A lone histidine sits among the loops of our binding site, in a neighbourhood rich in proline and leucine. It belongs to the target, an SGNH/GDSL hydrolase family protein from Pseudonocardiales. Every structure and outcome here is computed, with binding judged from modelled interfaces and never measured.

Here is the target: MAAGWAAALSACVVFTGACTASVTATPSPASESPVTTALPPGLDYVALGDSYTAGPLIPTLTGMPTGCFRSTGNYPALVAQAIRPASFTDVSCGGAATPDLTRSQSVSLNGRNIPQLQALAPDTDLVTLGIGGNDIGFIEIVNTCARLSKTDPAGAACRSHYTSGGTDQLAARIAATAPKVAAGLRAVRDRAPNARVLLVGYPVLVPDSGPGCFPDVPFTTGDIGYLRAVEQQLNAMLAEQAQAVDATYVDTYTPSIGHDWCQPTGTKWIEALKPTSPAAPVHPNALGMQATARAVLATLGH

And here is the starting binder, a 70-residue miniprotein: SRRRLEEAKRELREVYGKLADRIFEVWFNGNPGDEEIEKELRKLLKRKEKLRKEIKKLRAEIEEEERRER

The predicted pose of the binder on its target:
């Protein structure tokens, strides 16, 4: 009756305080992994991205426009070989940044790549995207640091250049790129609402720990540490933007540890300033593309 | 022959080096329409493909020679 409930509530407040002190785990259900749509038989696959997707100078050059420098050995091609899609379109393009998702891109050899999102359709089932490195000017950073770092073998001239004035210019570029990546991912979802969307991260460039290989690759220990942190911050930003829109982030960095540009031919997955395998400088080689393809396929459950 | 194979491989490495330089000039400097760069890229890509095919042919010839010598 009401009085018994009121008395039980007073005793339950003290008793509930003692009893509920022992009940600690009402787990929120662990966030279920985003519902991963199983890949349908006969799926439509579209690959988007920059040069780390296209695979410049990895045999064999394919696709139009030629100036995108897409390779039959790039990770989208290797993924397509494994999953055998009903259709496969690779619109990745060397030099692409987030604006090139929505705008045509002028490329060498008098070419123009379509706005990459234009390749998407409502019935697209799988999308891979690798983007953001050109937005922060990654190739310019590496070239600048190669020039500066060798001028001070005991110092960190590249780090000093980008952190002068009390702010980290490259951290600022990464922060400014985040909303552009998010907008790109939302636009992918809008054009292909039923697709699995994979945002593919960047593999290791410099050693994950310790010094580089100065002077063979002319970056000092301090500048290697700075470039390492910049790449890790870029990848962390990409993972955060993927999570924010329920796209899947593909971690290519972790499996690539030990395969940086200081490693010997046959072990490195990415070339330094003077490649020893057919690939562009500062870009994945064939082994690196195979490793990225494996990471994508593992994410797909293949 | 094995000598021509090694020469062709060396020539191909030089072509890849020149291609890498021109590609990065376009991407870093943003000059995709420069007529001299475009002409050089076409020439280098054509030479690359010729050398790649020659190397494939030479490897096949050497493998056949080795098979007959067994």

That histidine is the target's His283. The binder's first helix lies across it and the nearby Leu57, Ile139 and Pro281, while the second helix gathers around the target's Leu109. Each mutant is built on the running best, initially this design, and compared with it.

We begin with Tyr16 to Thr and Pro32 to Arg, and predicted binding is essentially unchanged. On the binder's first helix, Tyr16 rests against the target's Leu57 and Pro278, whereas threonine only grazes Leu57. In the binder's loop, arginine gives up the proline's contact with target Val107. Neither contact seems essential here, and we keep the starting design.

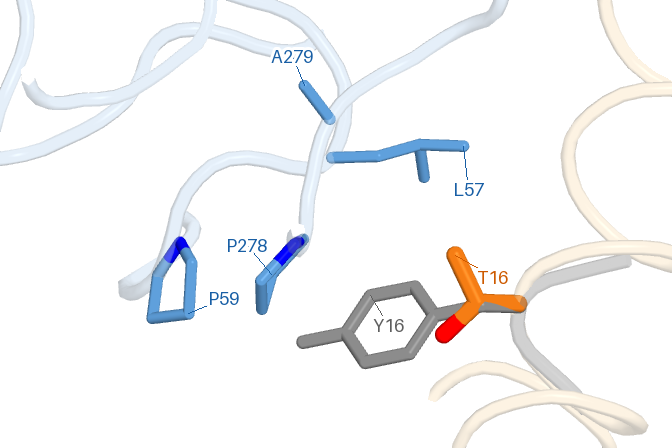
Tyr16 to Thr near target Leu57, Pro59, Pro278 and Ala279, with the old side chain gray, the new one orange and the target's residues blue. Each close-up shows one of several predicted models, with close polar atoms joined by dashes; only those that persist from model to model count as bonds in the text.

With Lys56 to Arg, predicted affinity stays about the same. This position on the second helix makes no lasting contact with the target in either form, and the positive charge is preserved. We leave the edit behind.

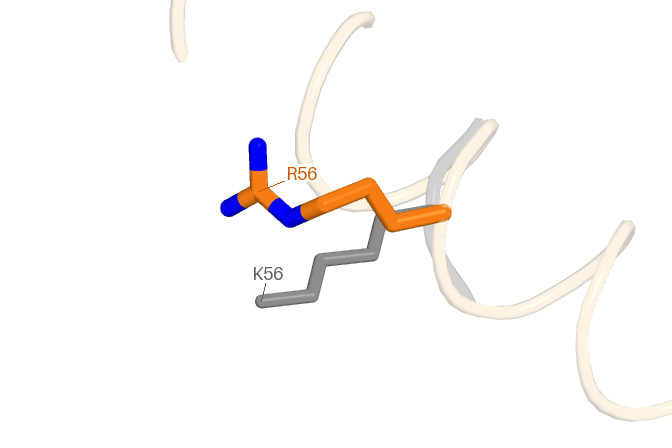
Lys56 to Arg, with no target residue close enough to be drawn.

Now take Leu19 to Ala with Arg42 to Trp. This mutant ranks lower and is dropped. Alanine on the first helix still touches the target's Leu57, and tryptophan on the second keeps target Leu109 while adding Thr66. Other contacts appear too, but binder Phe24 loses target Ile139, and binder Leu45 loses Leu109. The smaller side chain may cover Leu57 less well, or the larger one may shift the binder; we cannot separate the two.

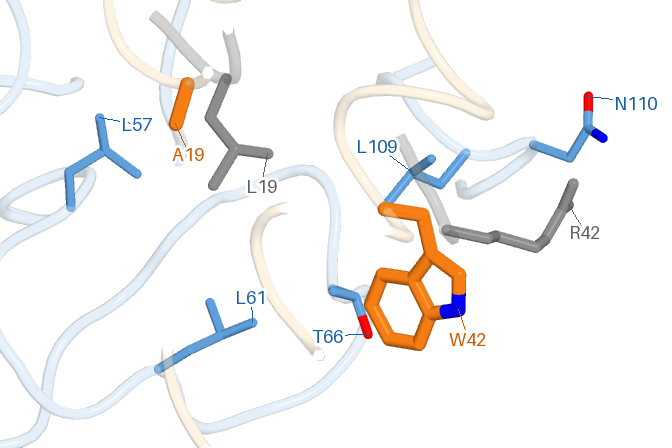
Leu19 to Ala and Arg42 to Trp, with target Leu57, Leu61, Thr66, Leu109 and Asn110.

Next come Phe24 to Tyr and Glu38 to Asp, and predicted binding is improved. Phe24, on the first helix, lies against the target's Ile139, Pro281 and His283. Tyrosine keeps Ile139 and turns to Asn143, forming a hydrogen bond that phenylalanine cannot offer. On the second helix, the shorter aspartate preserves the glutamate's hydrogen bonds to the backbone of target Leu109 and Asn110. Either edit could be responsible, and both enter the running best.

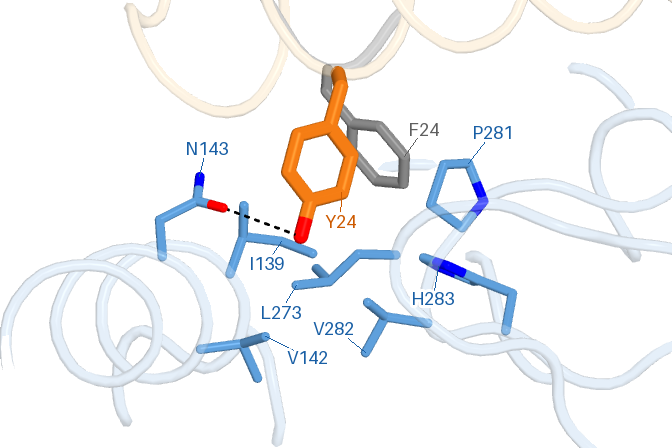
Phe24 to Tyr, with target Ile139, Val142, Asn143, Leu273, Pro281, Val282 and His283.

For Asp38 to Phe together with Arg42 to Val, predicted binding is far weaker. The model no longer places the binder with confidence, so we have no new contacts to read. Both original residues touch the target's Leu109, and phenylalanine cannot replace the aspartate's hydrogen bonds to that loop's backbone. That is a plausible cause, though valine may contribute. Neither edit is kept.

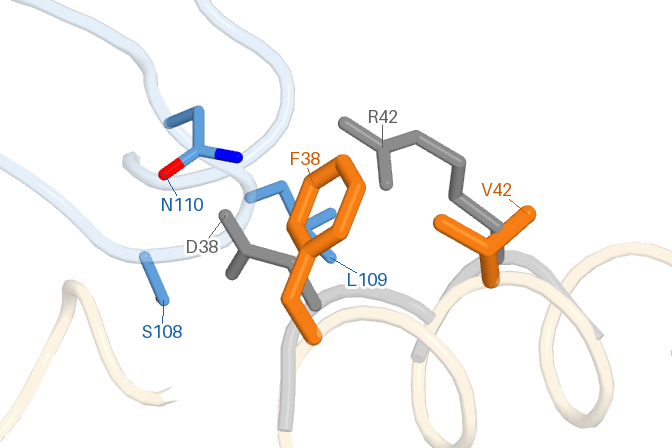
Asp38 to Phe and Arg42 to Val, with target Ser108, Leu109 and Asn110.

Ile23 to Trp is expected to hurt. Isoleucine, on the first helix, nestles against the target's Leu57 and Phe69. Tryptophan keeps both and spreads to Pro56, Ala280 and His283, but the binder's own Trp27, one turn along, loses Pro56 and His283. The new ring seems to compete for space its neighbour already fills, so isoleucine stays.

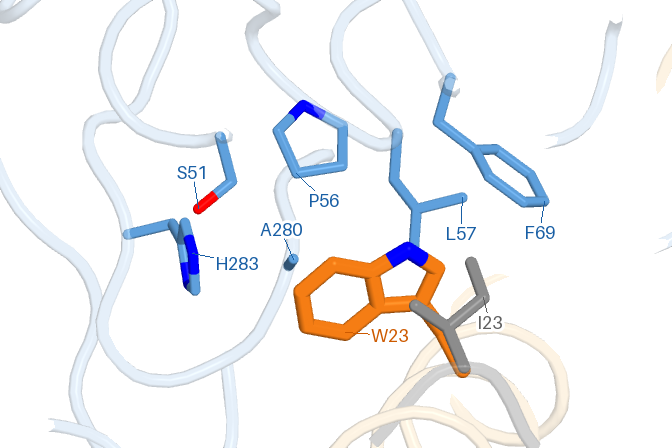
Ile23 to Trp, with target Ser51, Pro56, Leu57, Phe69, Ala280 and His283.

The mutant carrying Tyr16 to Val ranks about level with the running best. Like threonine, valine just brushes the target's Leu57 and no longer reaches Pro278. The hydrogen bond from binder Tyr24 to target Asn143 also disappears, which cautions us against giving that bond much credit. The running best stands.

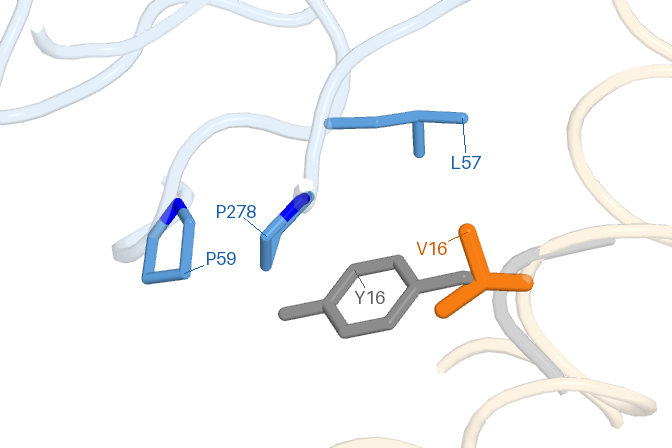
Tyr16 to Val, with target Leu57, Pro59 and Pro278.

Combine Ile23 to Glu with Arg42 to Tyr, and predicted affinity is much lower. No reliable binding arrangement emerges. Glutamate would put a charge against the target's greasy Leu57 and Phe69, where giving up water is probably costly. But the arginine beside target Leu109 changes too, so the blame is uncertain, and we discard both edits.

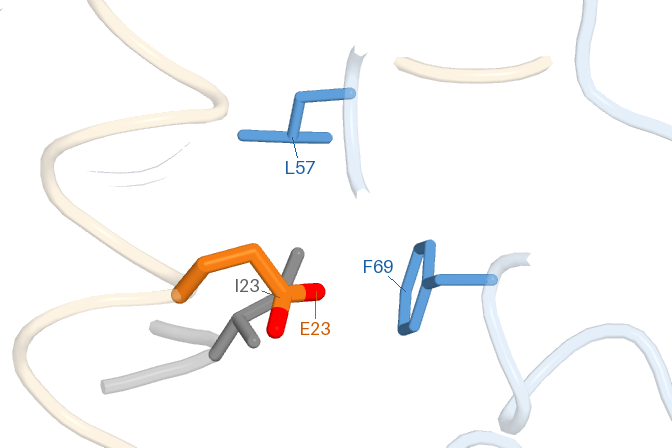
Ile23 to Glu, with target Leu57 and Phe69.

On its own, Arg13 to Trp is expected to help. The arginine, early in the first helix, has no settled partner on the target. Tryptophan lies along the target's Pro275, Thr276, Ser277 and Pro278, and binder Tyr24 picks up target Val282. Proline rings make good partners for a flat aromatic face, so the gain probably comes from covering this loop. This mutant becomes the running best.

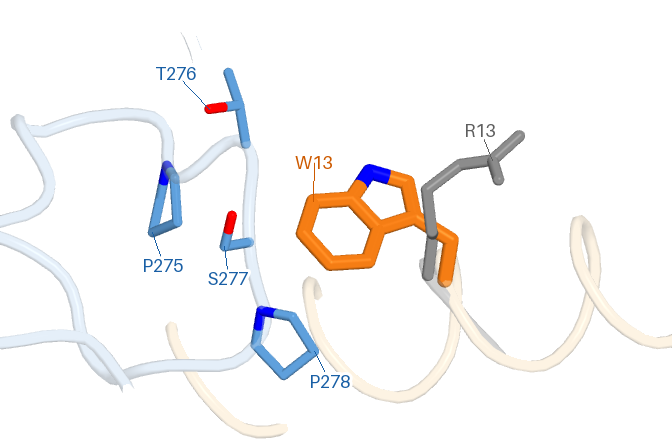
Arg13 to Trp, with target Pro275, Thr276, Ser277 and Pro278.

We turn to Ala20 to Ile with Arg42 to Met, which ranks far lower. On the first helix, isoleucine keeps the alanine's contact with target Pro281 and adds Pro275, while methionine still touches target Leu109. Further along, binder Tyr24 loses the target's Ile139, Asn143 and Val282, and binder Phe28 makes new contacts in that area. Extra bulk at position 20 may lever the helix out of place, though losing the arginine could also matter. We take neither forward.

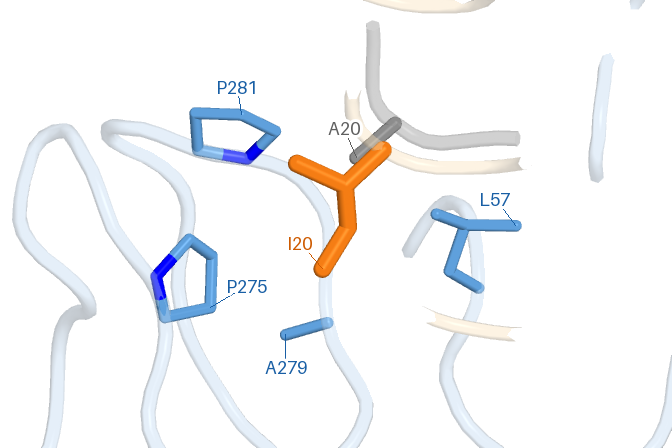
Ala20 to Ile, with target Leu57, Pro275, Ala279 and Pro281.

With Leu12 to Phe, predicted binding is reduced. Neither side chain at this first-helix position holds a contact with the target. Elsewhere, binder Trp27 loses target Ala280 and binder Arg52 loses a hydrogen bond to target Thr60, while other contacts form. These scattered shifts do not clearly explain the result. Leucine remains.

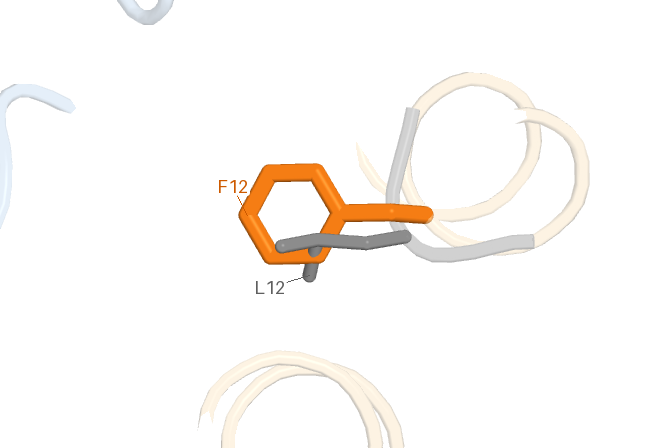
Leu12 to Phe, with no target residue near enough to be drawn.

Pairing Tyr16 to Thr with Arg52 to Asp leaves predicted affinity much as it was. Threonine again trades the target's Pro278 for a faint touch on Leu57. On the second helix, aspartate loses the arginine's hydrogen bond to target Thr60. Even with the charge reversed there is little effect, so that bond looks dispensable. We keep the running best.

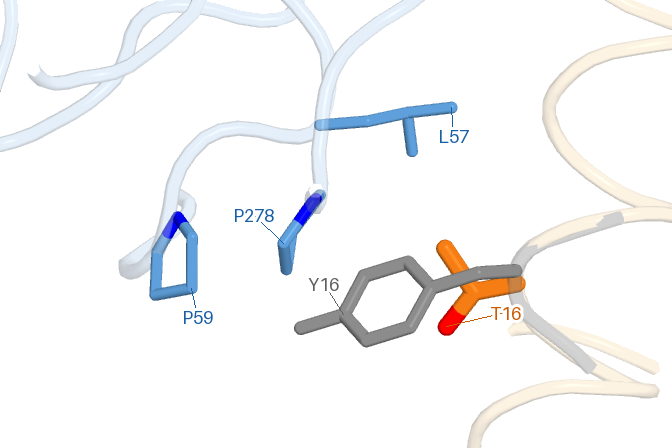
Tyr16 to Thr, with target Leu57, Pro59 and Pro278.

Then we have Phe28 to Tyr and Arg52 to Thr, for which predicted affinity is higher. Late in the first helix, tyrosine meets the same target residues as phenylalanine: Ile139, Glu140 and Asn143. Threonine, like aspartate before it, lets go of target Thr60. A hydroxyl may suit the partly polar surface around position 28, but the contacts do not account for the gain, and neither edit is tested alone. Both join the running best.

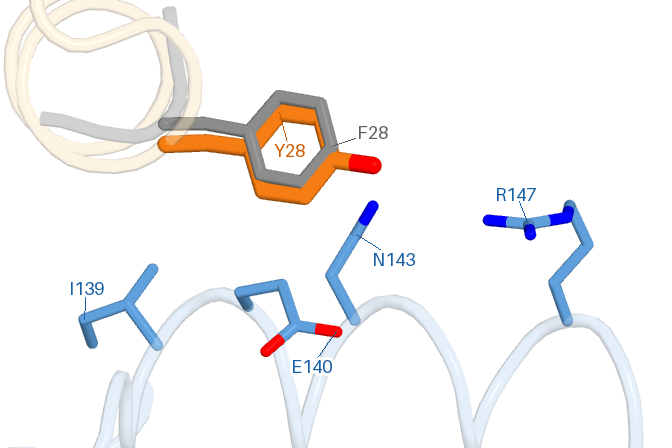
Phe28 to Tyr, with target Ile139, Glu140, Asn143 and Arg147.

Lys9 to Ala with Lys48 to Trp gives weaker predicted binding. Neither lysine has a stable contact with the target, nor does the new alanine on the first helix. Tryptophan, on the second, reaches the target's Leu57, Pro59 and Leu61. That added contact leaves the drop unexplained, and it shows that touching more surface need not help. We set this mutant aside.

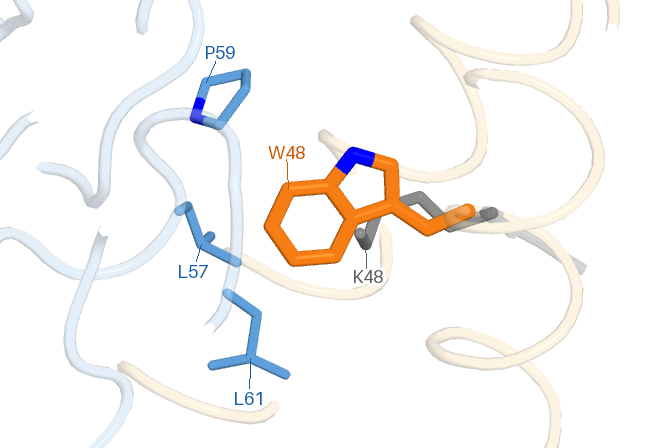
Lys48 to Trp, with target Leu57, Pro59 and Leu61.

Pro32 to Met ranks lower than the running best. The loop proline sits against the target's Ser106 and Val107. Methionine holds only Val107, and binder Asp38 slips away from target Ser108. Proline's rigidity may help position the loop, but arginine was tolerated here in an earlier paired mutant, so any such need depends on the replacement or its context. Proline stays.

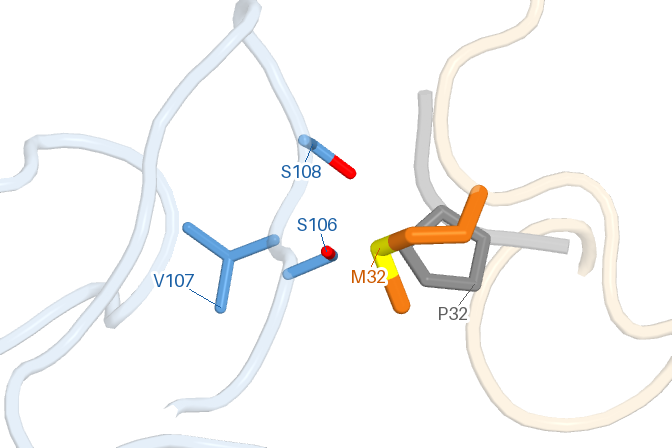
Pro32 to Met, with target Ser106, Val107 and Ser108.

The best design overall therefore carries Arg13 to Trp, Phe24 to Tyr, Phe28 to Tyr, Glu38 to Asp and Arg52 to Thr. Its predicted binding is far stronger than the starting design's, and its interface is modelled with confidence.

Here is its sequence: SRRRLEEAKRELWEVYGKLADRIYEVWYNGNPGDEEIDKELRKLLKRKEKLTKEIKKLRAEIEEEERRER

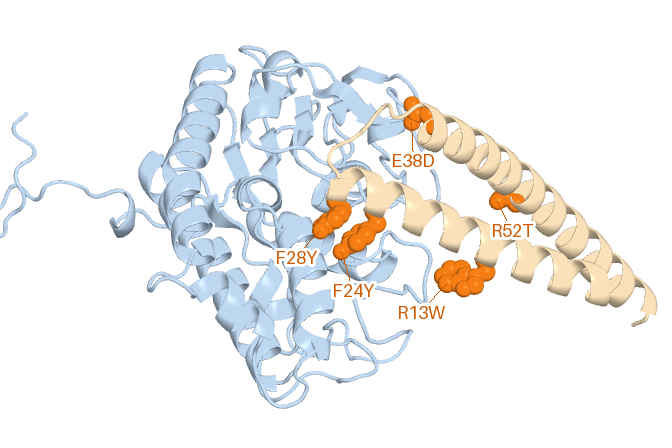
The final complex, with the target pale blue, the binder pale orange and the side chains that differ from the start as orange spheres.

So what does this target want? On the binder's first helix, the predictions favor tryptophan at 13 against the target loop from Pro275 to Pro278, the only gain traced to a single edit. They favor a small residue at 20 beside target Pro281, and medium-sized hydrophobic residues at 19 and 23 over target Leu57. These accompany binder Trp27, never edited, which meets the target's Ser51, Pro56 and His283. Tyrosines at 24 and 28 suit the region around target Ile139, though each arrives with a partner edit.

Beyond that helix, the predictions favor keeping proline at 32 and an acidic residue at 38 to hydrogen-bond with the backbone of target Leu109 and Asn110. Arginine is the cautious choice at 42, since every mutant replacing it ranks lower, always alongside another edit. Binder positions 16, 52 and 56 look tolerant of the changes tried. What the predictions suggest avoiding is extra bulk at 12, 20 or 23, a charge against the target's Leu57 and Phe69, and the loss of those backbone hydrogen bonds.